# Side-chain replacements in a minibinder against ADP-ribosyl-(dinitrogen reductase) hydrolase

The target was ADP-ribosyl-(dinitrogen reductase) hydrolase from Pseudomonadota, possibly a single domain of it.

Target sequence: MVTRHKVSEAEIHEAFASRDGGILEDTRAENRTIPPTLWFIAETFKGRLLKIVFIQDGENTIIKTAYEPNREEIRIYDKYKD

Starting minibinder sequence: QERRREDEDLYSQQAESSKEVLKKSNPNPRALSKLERGAKKYKQFVSGEVGERFSELLRLIQERRQ

Folding the sequences together gives this model.
Amino acid sequence: MVTRHKVSEAEIHEAFASRDGGILEDTRAENRTIPPTLWFIAETFKGRLLKIVFIQDGENTIIKTAYEPNREEIRIYDKYKD
Amino acid sequence: QERRREDEDLYSQQAESSKEVLKKSNPNPRALSKLERGAKKYKQFVSGEVGERFSELLRLIQERRQ
């Protein structure tokens, strides 16, 4: 059975609000979705670093997953975020 | 393999998330500064209704500091 994530709804809202880098789309063909799957890395107000993966369908935001990113994910975000 | 996305729906979502945080949490001064910096940054890229959402957000942030 899938283990629950330890990331709260409040932390997700904080990450969206505190985001100061861009929102990225994974353009690799094997990962492409319709609507596109988007992601960013940002900190909660207490400084917890989270990767947020979501779909934006008009004004409707659908959270796919949220978790603490690994070092490679942070490196990729830093490369493309600006 | 990664591409930055910038569109009005994403900017509008950003403004709404920031407003929700102000309403539903008690952001500390550092968090308020981050929200203000972001709102000022994103307001530069939008106009019309979305621009007005960021202007309202900036007003709410200033009120919270009082």

All structures and binding effects described here were predicted by computation, and none was measured.

## Leu35Gln

Given Leu35Gln, the mutant was expected to bind far more weakly than the template, the best design so far and here the starting sequence. Leu35, in the binder's second helix, had packed against target Ala17. With glutamine there, no reliable binding arrangement emerged, suggesting that a polar amide was poorly suited to this nonpolar contact. Leucine was retained.

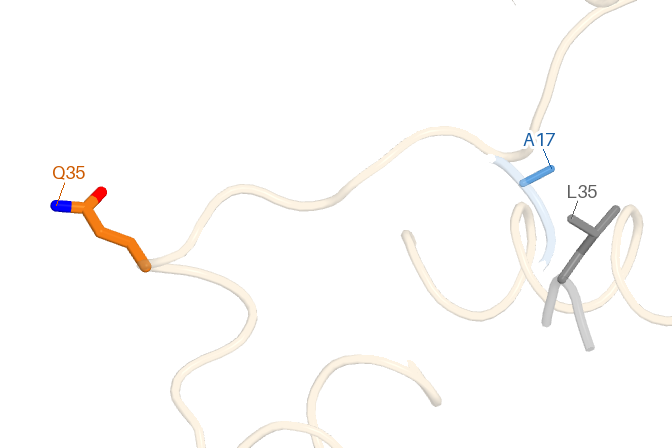
Leu35Gln is shown with target Ala17, with the old side chain in gray, the new one in orange and the target in blue. The close-ups each come from a single predicted structure, whose polar contacts are dashed; the text follows the consensus of the predictions, so the two can differ.

## Arg5Tyr

Arg5Tyr was evaluated for its effect on binding, and the prediction was neutral. In the binder's N-terminal loop, Arg5 had formed a salt bridge with target Glu25. Tyrosine lay against target Pro36 and Leu38 instead, while preserving the main-chain hydrogen bond to target Ile23. The new nonpolar packing apparently offset the lost charge pair, and the template was unchanged.

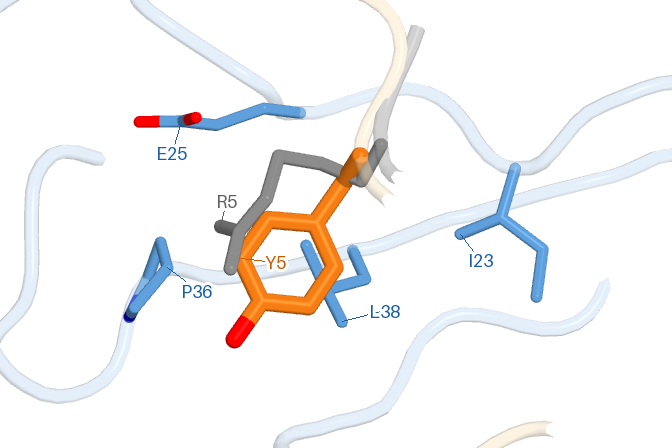
Arg5Tyr is shown with target Ile23, Glu25, Pro36 and Leu38.

## Glu2Pro

Relative to the template, Glu2Pro was predicted to bind about equally well. The binder's loop glutamate had hydrogen-bonded to target Trp39 and touched Tyr80, but sat near the like charge of target Asp26. Proline contacted target Leu24 and Tyr80. Relief of repulsion may have balanced the lost hydrogen bond, and the replacement was not adopted.

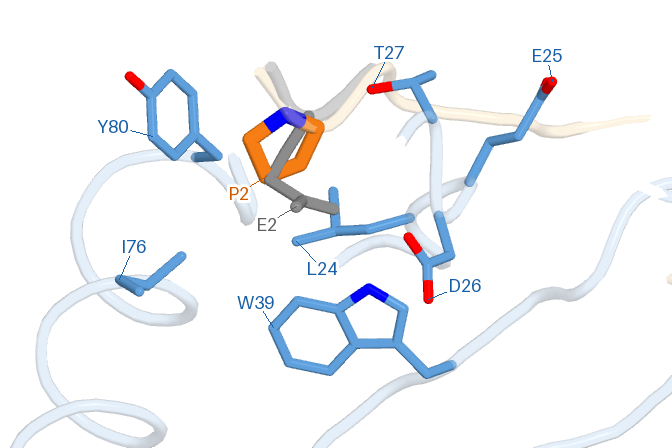
Glu2Pro is shown with target Leu24, Asp26, Trp39 and Tyr80.

## Ala31Gly

There was reason to expect that Ala31Gly made binding much weaker. Ala31, in the binder's second helix, had rested on target Phe45, whereas the mutant could not be placed with confidence. Glycine lacks alanine's methyl group and also destabilizes helices, so either effect could have contributed. The template kept alanine.

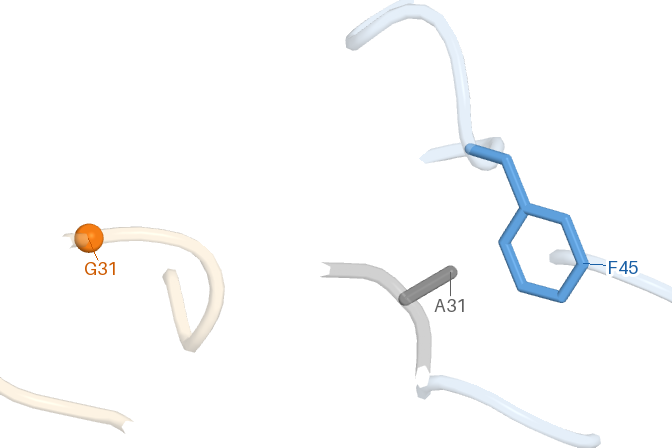
Ala31Gly is shown with target Phe45.

## Leu35Val

The Leu35Val mutant showed better predicted binding. Valine preserved leucine's contact with target Ala17 and added target Phe45. Binder Ser18 also settled against Ala17, although binder Gln13 lost its packing with target Phe16 and binder Gln14 its bond to the Ala17 backbone. A shorter side chain that, unlike glutamine, remained nonpolar may have let the helices seat more closely. This mutant became the template.

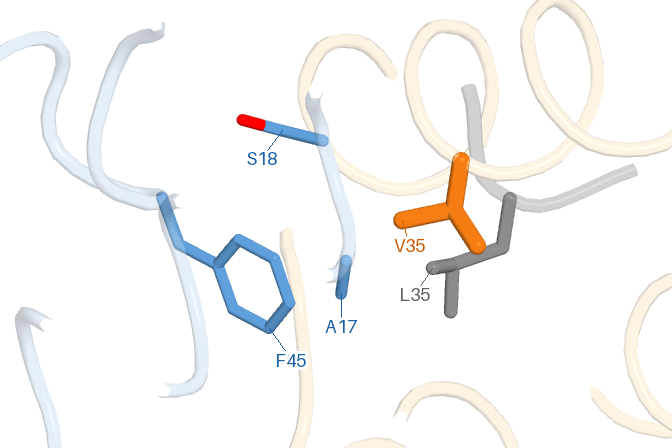
Leu35Val is shown with target Ala17, Ser18 and Phe45.

## Pro27Ser

With Pro27Ser, the mutant was expected to fall far short of the template in binding. Pro27, in the loop between the binder's helices, had lain against target Phe45. The serine mutant had no dependable modelled position, perhaps because proline supplied both a nonpolar surface and a restraint on the loop. Proline was retained.

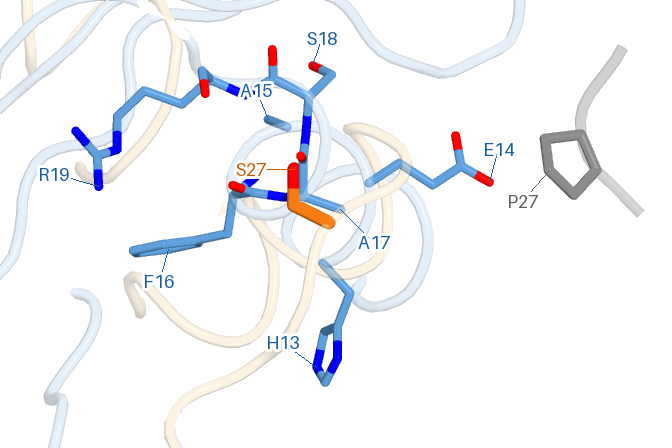
Pro27Ser is shown with target residues His13 through Arg19.

## Gln14Lys

The predicted effect of Gln14Lys on binding was strongly unfavorable. From the binder's first helix, Gln14 had hydrogen-bonded to target Arg19 and the backbone of target Phe16. No convincing complex was found with lysine, which cannot accept hydrogen bonds as an amide does and would presumably have brought positive charge close to Arg19. Glutamine stayed.

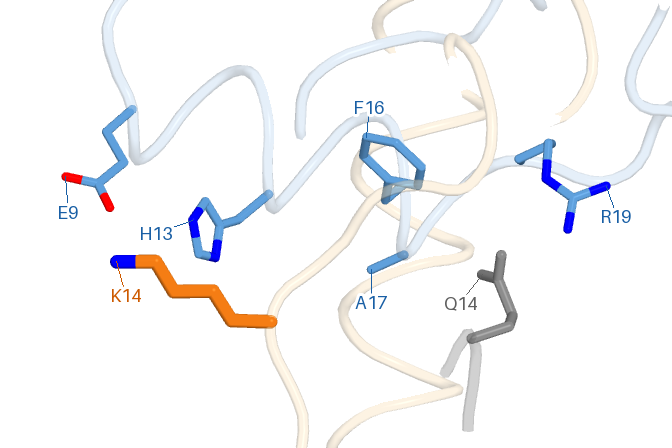
Gln14Lys is shown with target His13, Phe16, Ala17 and Arg19.

## Arg30Ile and Lys41Gln

Compared with the template, the mutant combining Arg30Ile and Lys41Gln was predicted to bind far worse. On the binder's second helix, Arg30 had paired with target Glu43, while Lys41 had paired with target Asp82 and bonded to the backbone of target Asp20. The mutant's placement was uncertain. Removing positive charges opposite these acidic residues was a plausible cause, but neither replacement was tested alone. Both were discarded.

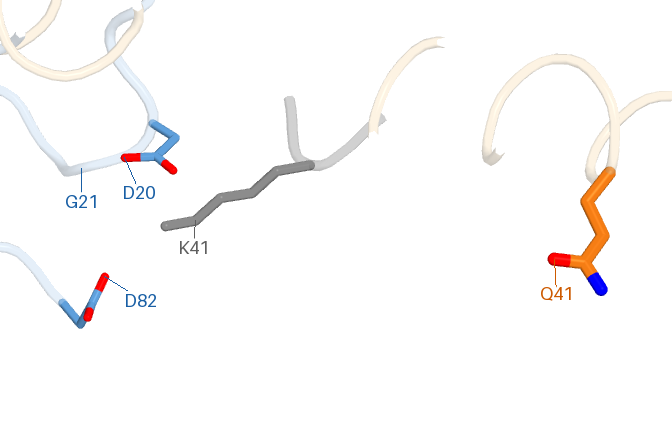
Lys41Gln is shown with target Asp20, Gly21 and Asp82.

## Tyr42Lys

Tyr42Lys was expected to weaken binding greatly. In the template, Tyr42 of the second helix packed against target Arg19, hydrogen-bonded to it, and also bonded to the target backbone at Arg19 and Gly21. Lysine yielded no trustworthy arrangement. A flexible, positive side chain was probably a poor substitute for a ring and hydroxyl beside arginine, and tyrosine was kept.

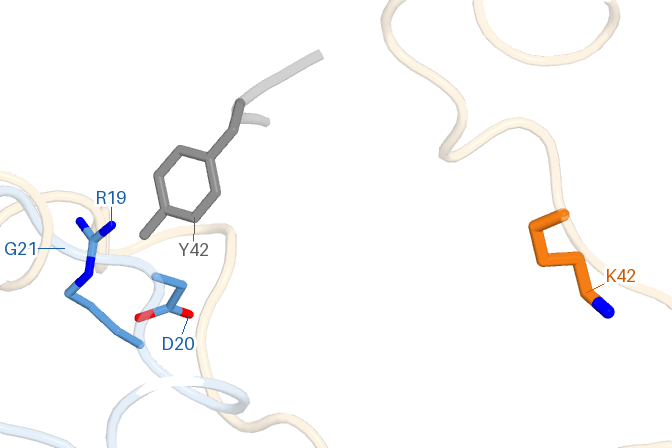
Tyr42Lys is shown with target Arg19, Asp20 and Gly21.

## Val21His

The Val21His mutant showed much poorer computed binding. Val21, in the binder's first helix, had nestled among target His13, Glu14, Ala17 and Phe45. With histidine, the binder found no well-defined position. The site seemed too confined for a larger, more polar ring, and valine remained in the template.

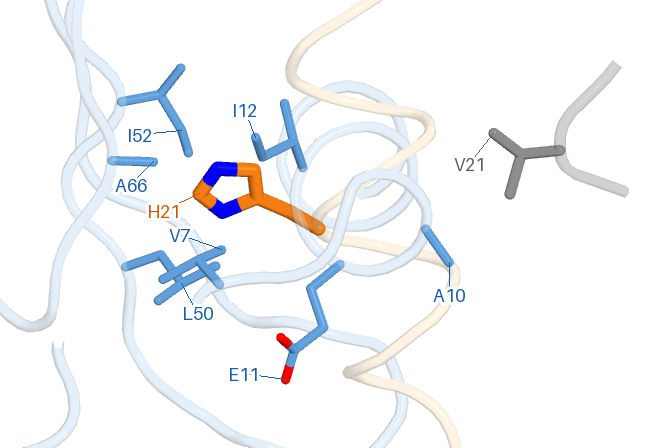
Val21His is shown with target Val7, Ala10, Glu11, Ile12, Leu50, Ile52 and Ala66.

## Gln14Leu and Ser18Glu

Given Gln14Leu and Ser18Glu together, binding was expected to fall well below that of the template. In the binder's first helix, Gln14 had bonded to target Phe16 and Arg19, and Ser18 had touched target Ala17. The mutant complex could not be modelled reliably. Leucine lacks the amide's hydrogen-bonding groups, and glutamate may have crowded a close contact, but their effects could not be separated. Neither was carried forward.

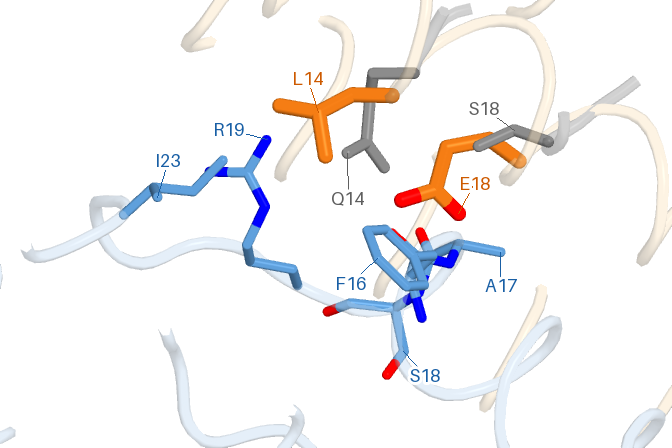
Gln14Leu and Ser18Glu are shown with target Phe16, Ala17, Ser18, Arg19 and Ile23.

## Ala31Asp

When Ala31Asp was evaluated for binding, the prediction was strongly unfavorable. Binder Ala31 had offered a methyl group to target Phe45, and the aspartate mutant gave no credible complex. Burying a carboxylate against an aromatic ring is generally costly. Together with the glycine result, this suggested a need for nonpolar packing at this position. The template was unchanged.

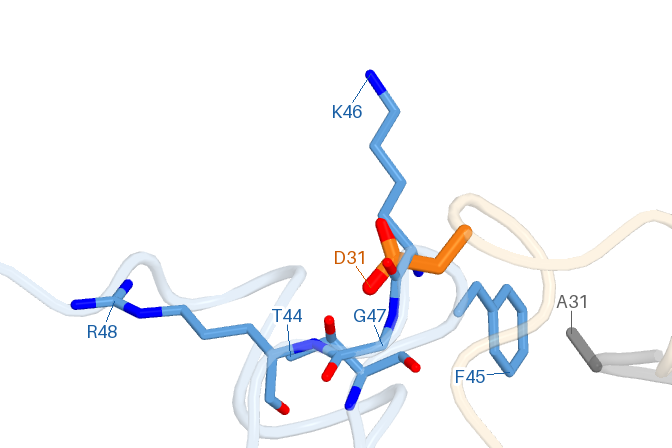
Ala31Asp is shown with target residues Thr44 through Arg48, including Phe45.

## Arg3Met

Relative to the template, Arg3Met was predicted to bind about the same. Arg3, in the binder's N-terminal loop, had made a salt bridge and a main-chain hydrogen bond with target Glu25, whereas methionine only grazed target Ile23 and Leu24. The contacts did not explain why this loss cost so little. Methionine was not adopted.

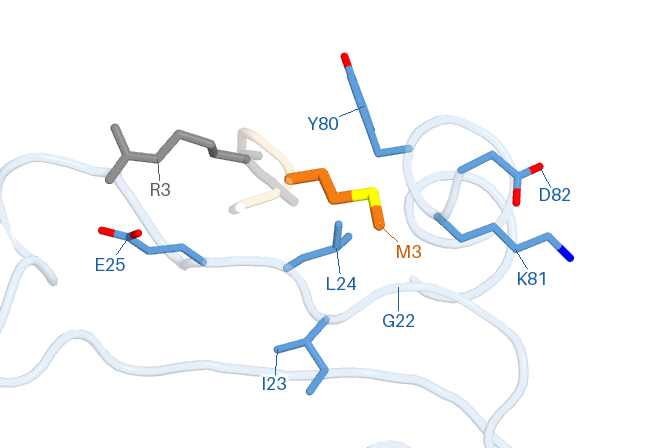
Arg3Met is shown with target Ile23, Leu24 and Glu25.

## Gln13Tyr

There was reason to expect much weaker binding from Gln13Tyr. In the template, Gln13 of the first helix hydrogen-bonded to the backbone of target Glu59. Tyrosine left the binder's placement in doubt, possibly because its bulky ring could neither fit the space nor reproduce the amide's bonding geometry. Glutamine was retained.

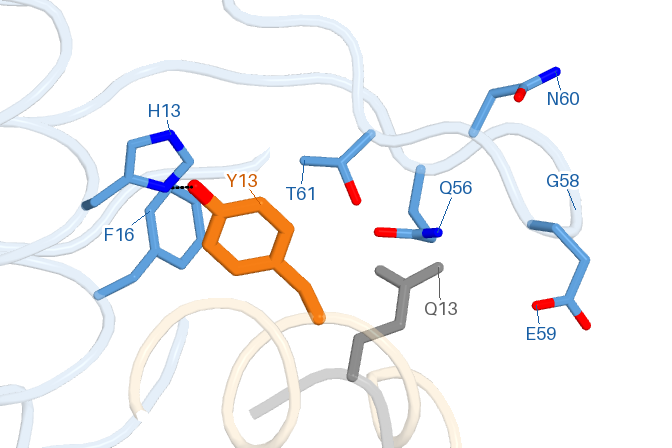
Gln13Tyr is shown with target Phe16, Gln56, Glu59 and Thr61.

## Ala31Val

The Ala31Val mutant showed better modelled binding. Valine kept alanine's contact with target Phe45 and reached target Glu43. Binder Leu22 also packed against Phe45, binder Asn28 formed a main-chain hydrogen bond with it, and binder Ser25 bonded to target Glu14.

In exchange, binder Arg5 lost its salt bridge to target Glu25, and binder Leu10 and Val35 parted from target Phe54 and Ala17, respectively. Fuller nonpolar enclosure of Phe45 probably outweighed these losses, consistent with the results for glycine and aspartate. Ala31Val joined Leu35Val in the template.

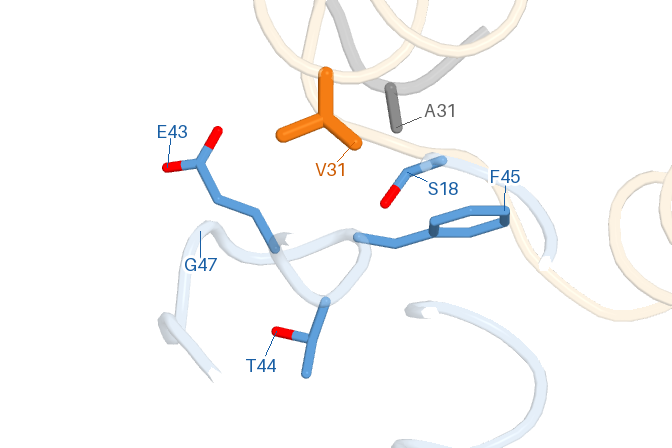
Ala31Val is shown with target Ser18, Glu43 and Phe45.

## Arg3Pro and Ser17Ile

Given Arg3Pro and Ser17Ile, the mutant was expected to surpass the template in binding. Binder Arg3 had by now come to lie against target Gly22, Leu24 and Asp82, and proline kept only the Leu24 contact. In the binder's first helix, Ser17 had lacked a consistent partner, whereas isoleucine packed against target Phe16. Binder Ser18 gained a bond to the target Ala17 backbone, and binder Lys34 gained a salt bridge to target Asp20 and packing with target Glu43.

Covering Phe16 was a plausible source of the gain, although proline might also have helped by stiffening the loop. Neither replacement was tested alone, and both entered the template.

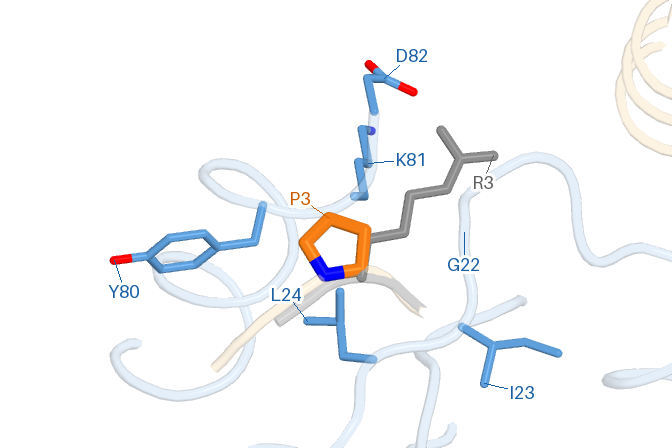
Arg3Pro is shown with target Gly22, Leu24, Lys81 and Asp82.

## Val31Tyr

Val31Tyr was assessed for its effect on binding, and the prediction was neutral. Like valine, tyrosine packed against target Phe45. It also lay against target Glu43 and hydrogen-bonded to that residue and the target Gly47 backbone. However, binder Ser18, Leu22 and Ser25 lost interactions with target Ala17, Phe45 and Glu14, respectively. The site apparently accommodated a large ring at the expense of neighboring contacts. Valine stayed.

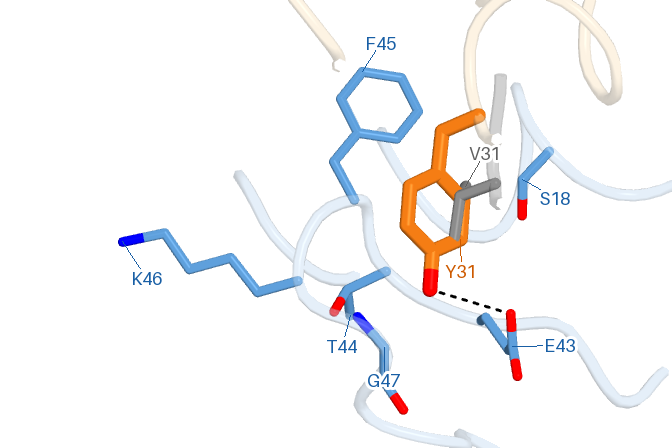
Val31Tyr is shown with target Glu43, Phe45 and Gly47.

## Arg4Ile

Relative to the template, Arg4Ile was predicted to bind better. In the template's N-terminal loop, Arg4 made a main-chain hydrogen bond with target Ile23 and touched target Leu38. Isoleucine preserved both interactions and added packing against Ile23, suggesting that a branched hydrocarbon suited this nonpolar patch better than a charged side chain.

Other contacts shifted too. Binder Pro3 gained target Gly22 and Lys81, and binder Gln1 traded its bond to target Thr27 for one to the Glu25 backbone. Binder Glu2 lost its main-chain bond to target Glu25, and binder Arg37 its packing with target Asp20. The mutant became the template.

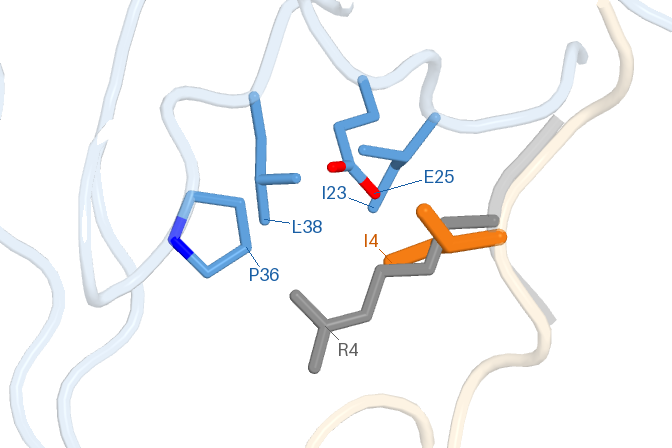
Arg4Ile is shown with target Ile23, Glu25, Pro36 and Leu38.

## Val35Ala

There was reason to expect that Val35Ala made binding weaker. Binder Val35 now rested on target Ser18, whereas alanine scarcely reached target Ala17 and Ser18. Binder Glu6 lost its contacts with target Arg19 and Ile23, and binder Gln14 its bond to the target Phe16 backbone. New packing by binder Asp9 and Leu10 evidently did not compensate. Alanine seemed too small for a site where valine had also outperformed the larger leucine, and valine was kept.

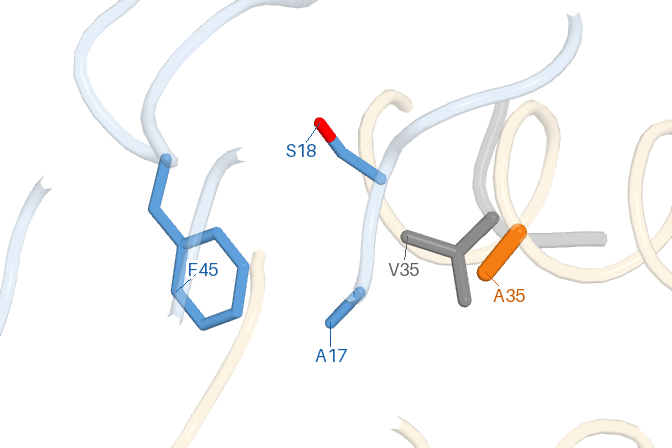
Val35Ala is shown with target Ala17, Ser18 and Phe45.

## The resulting design and the target's preferences

The best design carried Arg3Pro, Arg4Ile, Ser17Ile, Ala31Val and Leu35Val. It was predicted to bind far better than the starting design, and its interface was modelled with confidence.

Final sequence: QEPIREDEDLYSQQAEISKEVLKKSNPNPRVLSKVERGAKKYKQFVSGEVGERFSELLRLIQERRQ

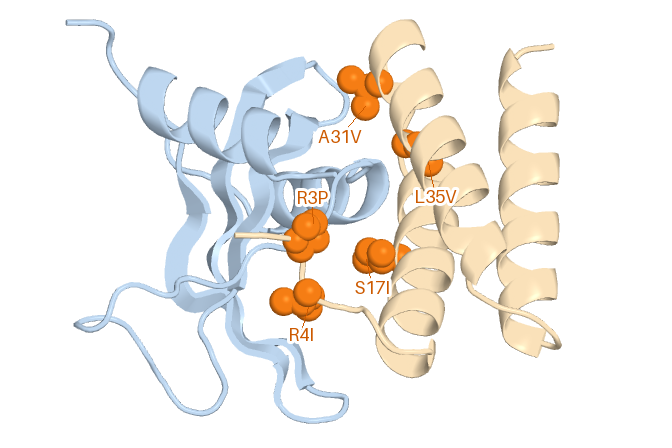
The final complex is shown with the target in pale blue, the binder in pale orange and the side chains that differ from the start as orange spheres.

The predictions favored well-fitted nonpolar side chains around target Phe16, Ala17, Ser18 and Phe45. On the binder, this meant valine at positions 21 and 35, proline at 27, and valine at 31, where tyrosine served about as well. Isoleucine at binder position 4 suited target Ile23 and Leu38, while binder Ile17 and Pro3 were supported only as a pair. Binder positions 2, 3 and 5 tolerated the replacements tried.

Around these contacts, the predictions favored keeping the binder's polar partners: Gln13 for the target Glu59 backbone, and Gln14 and Tyr42 for target Arg19. Binder Arg30 and Lys41, tested only together, supplied positive charges opposite target Glu43 and Asp82. The binder replacements to avoid, according to the predictions, were lysine beside target Arg19, a bulky ring at 13 or 21, serine at 27, glycine or aspartate at 31, and a polar or undersized side chain at 35.